# Reading an interface: minibinder substitutions against a response regulator

The target is a Pseudomonadota response regulator containing a CheY-like receiver domain and an HTH DNA-binding domain.

Target sequence: MSSTPPYAIILDDHPLVARGVAEFLRSLRPDMEMRLATDAADCLQQVATHGAPALALIDFWLAEGAALGLIAQLRASCPGTAIAVMSGDDDPLLSERARASGAHGFLHKQDSPNTFAQAVHALLGGLTWFVPAGRVQPGGLRSRELPVTPAELGLSTRQGEILALVLLGQPNKRIALDLTLSESTVKEHVTAILQRLGARNRIEAITQLRGRRLVLATGPAG

Starting binder: SEERRIRRGEILFEMYFELAALKMEFDEVGPGGDEEAKAELKKDIEQAKQWAIEKHQKQLAAL

The predicted pose of the binder on its target:
Amino acid sequence: MSSTPPYAIILDDHPLVARGVAEFLRSLRPDMEMRLATDAADCLQQVATHGAPALALIDFWLAEGAALGLIAQLRASCPGTAIAVMSGDDDPLLSERARASGAHGFLHKQDSPNTFAQAVHALLGGLTWFVPAGRVQPGGLRSRELPVTPAELGLSTRQGEILALVLLGQPNKRIALDLTLSESTVKEHVTAILQRLGARNRIEAITQLRGRRLVLATGPAG
Amino acid sequence: SEERRIRRGEILFEMYFELAALKMEFDEVGPGGDEEAKAELKKDIEQAKQWAIEKHQKQLAAL
């Protein structure tokens, strides 16, 4: 009965995330099979069909809600399975809730592949993994809550105003209307802003500045 | 080699996660608002997807 190769099951309703995780796990453990589940019911059915996986990687937020019930069910039915929760949400309470439901680890989708590999290695070795996200600065203020000015990013005052609207998700045409500029002028500024930030596109800029507060001017409450 | 296999997996991991983030942003382009502005934002996102694919494909080819 032990001639069947071990497998990992990956449950994330974002197909590209599931594919990325599966490709990386295959590169780390070519001896393991990778199975993808579409939802909690499919996950449980696959486990019933194929036996307990060595590893279950489960997105915290499923279409039907938080995965806490599924985690508890897998703990009860698959006591030898390493269970890890994945999330792109940086709320630290999610890690605590996952642990309370019986998960052995919590992985942040923002973490590097190397951090992800360390987590998987620890989990398959019977250890737990509840390490805070890797963007937390040691010994001081958390970088994601620190204010930042346009000048600190190498931007002009006008570029800072444009960046603030980009961070709100406004398209170039809307920014142009709000600032009484042409669309072409906004596009040129956005290109320059992205270059100054080292961002390859506006989505990357938004992600880079998540957890920072762009400060354009002293607020009226002051 | 094992080292090359793992690096390929790392590149693919980063590519797929970047593409997933871009798809989520594309899908979040709101139903309300100016249709021309939405089309421009979607065009910017599609260009970023193509750039991400090209970047990672170059990294894979360099292995």

The binder has 63 residues and two helices. Helix 1 lies across a largely nonpolar target surface that includes L16, V17, F24, L28 and P113, while helix 2 reaches target P171, R200, R202 and I203. All structures and outcomes here are computed predictions, untested by experiment.

Each mutant is compared with the current lead, initially the starting binder. Residues belong to the binder unless identified as the target's.

## I45L

What happens when isoleucine becomes its isomer, leucine, in helix 2?

Result: The modelled interface improves, and I45L becomes the current lead. Both side chains rest against target I203, but the binder shifts, bringing L19 against target L16, and L22 and E25 against target T207. Leucine's different branching may let helix 1 settle more favorably.

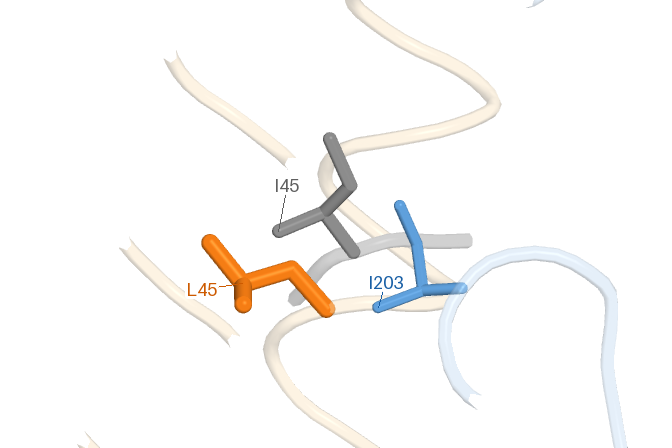
I45L beside target I203, with the old side chain gray, the new one orange and the target blue. These views use one predicted model apiece and draw its polar contacts as dashes; the description keeps to bonds found in a majority of the models.

## F17M

How does flexible methionine compare with an aromatic ring in helix 1?

Result: Predicted binding is about the same, so F17 stays. The ring touches target V17, G20, V21 and K109, whereas methionine keeps only V17. The binder's F13 picks up target G20, which may offset the loss.

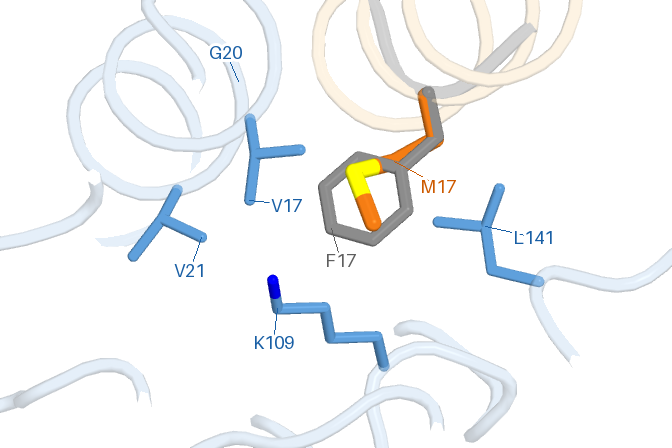
F17M with target V17, G20, V21, K109 and L141.

## E14N + G33L

What comes of removing a charge in helix 1 while placing leucine in the connecting loop?

Result: This mutant is a better predicted binder, and both substitutions carry forward. N14 only grazes target P113, which E14 rested against, while L33 reaches target G169, where glycine had no lasting contact. Target I203 gains L22 but loses its packing with F26 and L45, and L19 leaves target L16. The new loop contact may help, but neither substitution is tested alone.

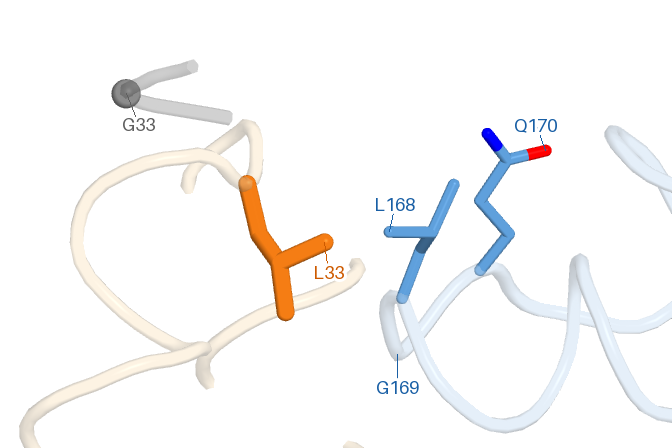
G33L near target L168, G169 and Q170, with the old binder overlaid on the new pose.

## F17M

Does methionine at position 17 behave differently in the updated lead?

Result: The modelled interface holds roughly level, and F17 is retained. Methionine again keeps only target V17, while F13 gains target G20 and this time loses target F116. A flexible nonpolar chain appears to be an adequate stand-in for the ring.

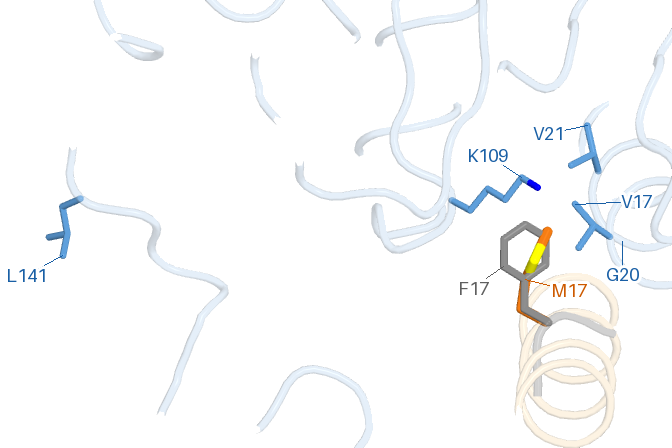
F17M among target V17, G20, V21, K109 and L141.

## L12K

What does a positive charge do at position 12 of helix 1?

Result: Predicted binding hardly moves, leaving the current lead in place. Lysine lies against target E23 as leucine did and adds a salt bridge to it, while L19 regains target L16. The cost of drawing charged groups away from water may cancel their attraction.

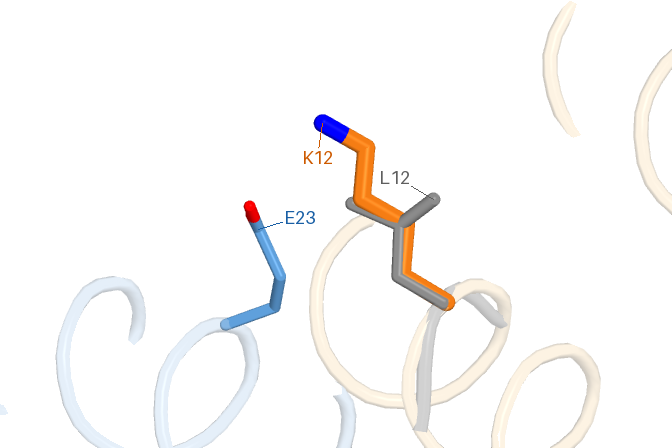
L12K beside target E23.

## K23L

And what of the opposite swap, lysine to leucine, farther along helix 1?

Result: The mutant is a comparable predicted binder and is not kept. Either side chain only brushes target L16, so the added hydrophobicity probably has little to act on.

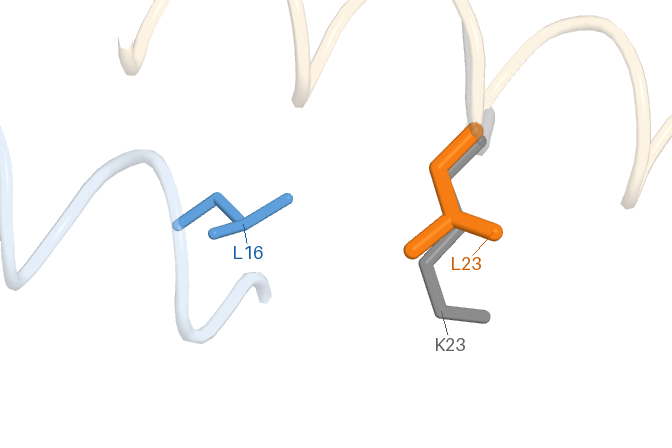
K23L beside target L16.

## G9Y

What happens when a glycine in helix 1 becomes tyrosine?

Result: The modelled interface deteriorates, so G9 stays. Glycine only skims target E23, F24 and S27, and tyrosine presses against them. However, R5 loses its packing with target S27 and its hydrogen bond to that residue's backbone, and I6 leaves target L28. The ring seems to wedge this end of the helix away.

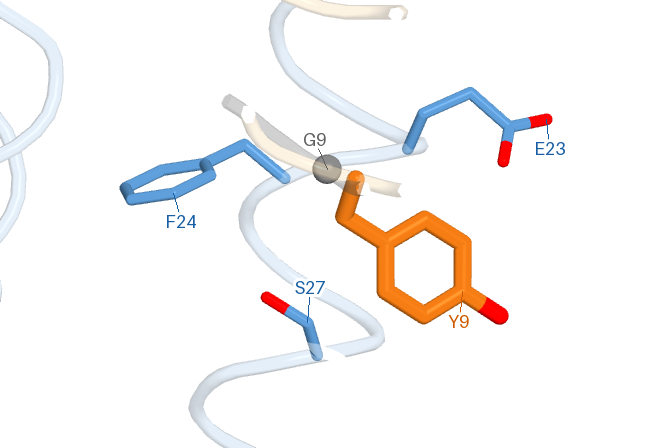
G9Y with target E23, F24 and S27.

## I6T + A20V

How does helix 1 respond to polar threonine at position 6 and branched valine at 20?

Result: The pair is predicted to diminish binding and is dropped. Threonine gives up isoleucine's hold on target L28, and valine meets target K109 where alanine met target L16. The binder shifts, separating R5, E10 and F13 from target P30, F24 and V21, respectively. Lost nonpolar surface at 6, extra bulk at 20, or both could be responsible.

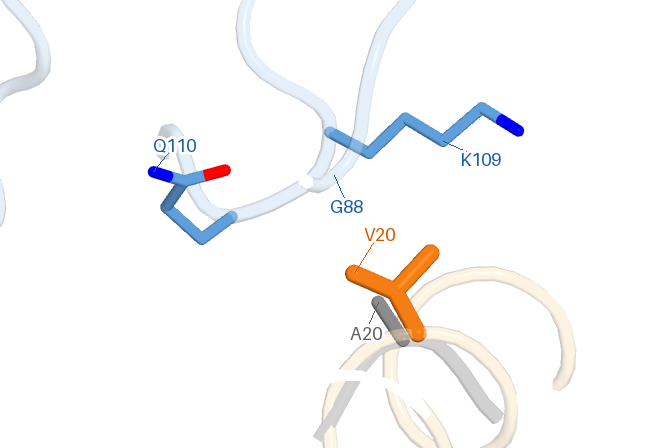
A20V near target G88, K109 and Q110, with the old binder overlaid on the new pose.

## G9N

How does asparagine, a modest polar side chain, fare at position 9?

Result: It makes a poorer predicted binder, and glycine remains. Asparagine turns glycine's faint contact with target S27 into packing and a hydrogen bond. Yet R5 loses its bond to that residue's backbone and its contact with target P30, and I6 again leaves target L28. Together with G9Y, this suggests that a side chain here displaces more useful interactions.

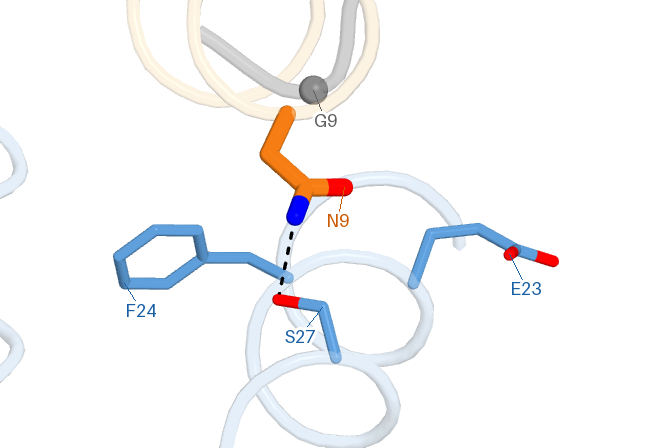
G9N with target E23, F24 and S27.

## A48L

What follows from enlarging an alanine in helix 2 to leucine?

Result: The modelled interface deteriorates sharply, and the current lead stands. Alanine nestles against target E204, but leucine finds no stable partner. D44 loses its backbone-mediated hydrogen bonds with target N201 and R202, and E25 parts from target T207. Leucine is probably too large to let the helix sit close.

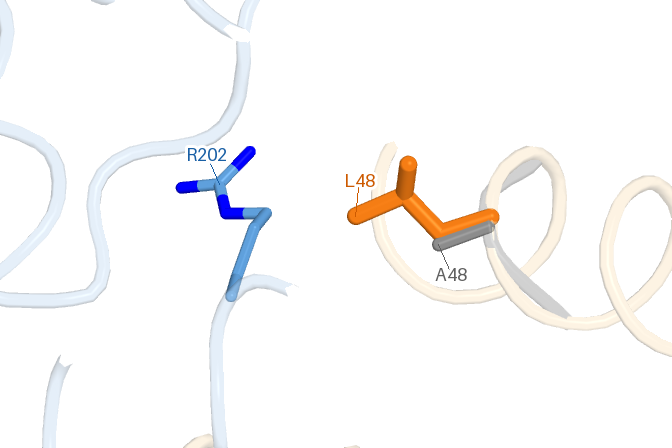
A48L near target R202, with the old binder overlaid on the new pose.

## A20M

What does long, unbranched methionine do at position 20?

Result: A20M is predicted to diminish binding and is set aside. Alanine's contact with target L16 gives way to a glancing one with target K109. Although L19 picks up target L16, the binder's I6, F13 and Y16 lose target L28, V21 and E23, respectively. Limited room at position 20 would fit both this mutant and the one containing valine.

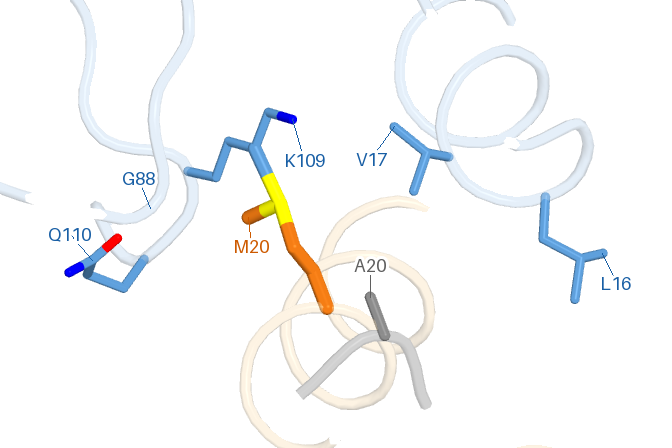
A20M with target L16, V17, G88, K109 and Q110.

## I6M + L41E

What is the effect of pairing methionine in helix 1 with glutamate in helix 2?

Result: The mutant is a far poorer predicted binder, and neither substitution is kept. Methionine preserves the contact with target L28. Glutamate abandons leucine's partner, target I203, and scarcely reaches target R202, while V29 and L33 lose target L168 and G169. A charge facing a nonpolar patch is the likelier cause, though L41E is not tested alone.

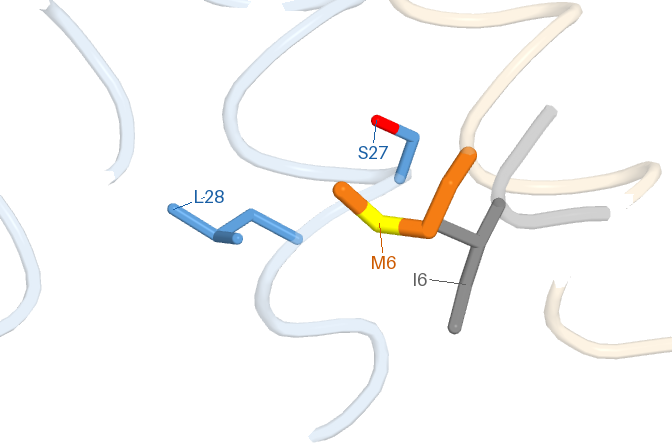
I6M beside target S27 and L28.

## D44S + L45A

What happens when neighboring side chains in helix 2 are both shortened?

Result: The modelled interface deteriorates, so D44 and L45 stay. D44 lies against target N201 and I203 and makes backbone-mediated hydrogen bonds with target N201 and R202; serine only skirts that stretch. Alanine does settle against target I203, which L45 now merely grazes, but V29 loses target L168. The missing hydrogen bonds are a plausible cause, though the substitutions cannot be separated.

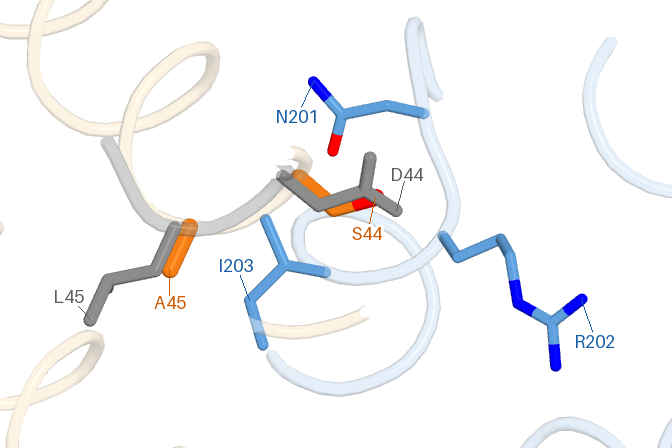
D44S + L45A with target N201, R202 and I203.

## I6L

Does the branching of the side chain matter at position 6?

Result: Predicted binding is essentially unchanged, and I6 remains. Leucine meets target L28 just as isoleucine does, suggesting that either nonpolar shape serves.

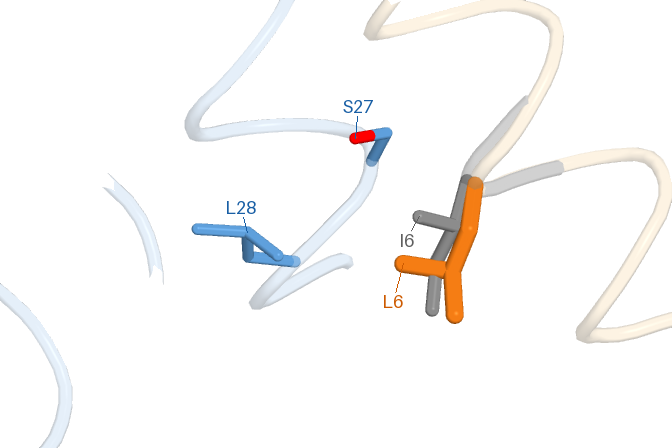
I6L beside target S27 and L28.

## E25S

What comes of trading glutamate for small, neutral serine late in helix 1?

Result: E25S is predicted to boost binding and joins the current lead. Glutamate lies against target I206, T207 and R210, forming a salt bridge with the arginine. Serine keeps only target T207 but adds a hydrogen bond to it, while L22 loses target I203. A short hydroxyl side chain may fit this spot with less strain, though the contacts alone do not explain the gain.

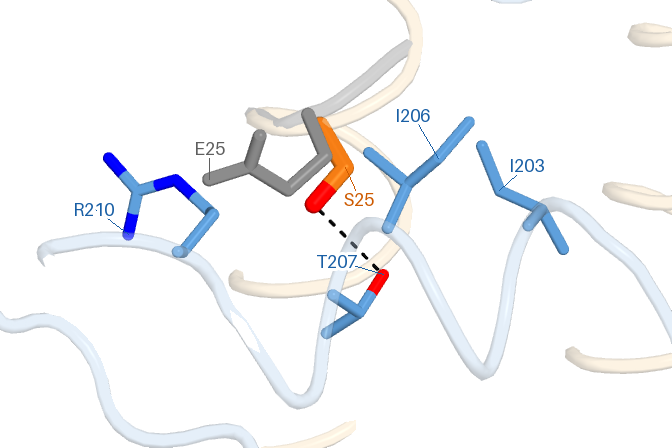
E25S with target I203, I206, T207 and R210.

## E14N + E25S + G33L + I45L

The best design of the series carries these substitutions and is a far better predicted binder than the start, with a confidently modelled interface.

Final binder: SEERRIRRGEILFNMYFELAALKMSFDEVGPGLDEEAKAELKKDLEQAKQWAIEKHQKQLAAL

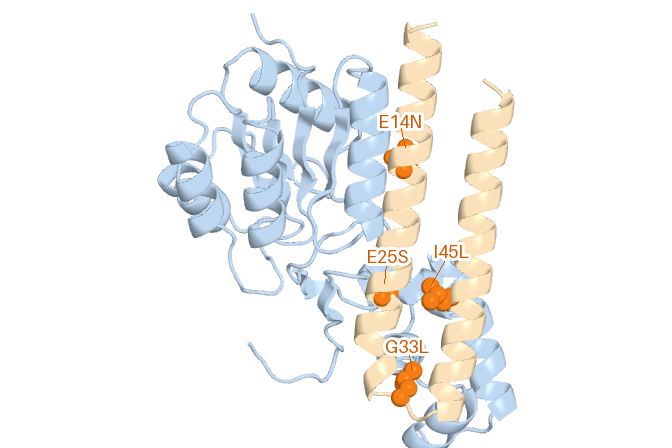
The final complex, with the target pale blue, the binder pale orange and the side chains that differ from the start as orange spheres.

## What this target wants

Along helix 1, the predictions favor a largely nonpolar face. F13, Y16 and F17 cover the target surface around L16, G20, V21 and F24, with methionine tolerated at 17. Isoleucine or leucine at 6 meets target L28, R5 bonds to the backbone of target S27, and serine is preferred over glutamate at 25, beside target T207.

In the loop and helix 2, the favored design sets L33 (introduced together with N14) against target G169, nonpolar L41 against target I203 and I206, and D44 within hydrogen-bonding reach of target N201 and R202. Leucine is preferred over isoleucine at 45.

The predictions also favor keeping G9, A20 and A48 small, since larger residues there cost contacts elsewhere. Paired substitutions argue more tentatively against threonine at 6, a negative charge at 41 or shortening 44 and 45. An added salt bridge at 12 brings no clear predicted gain, so a new contact is best judged by what it costs as well as what it adds.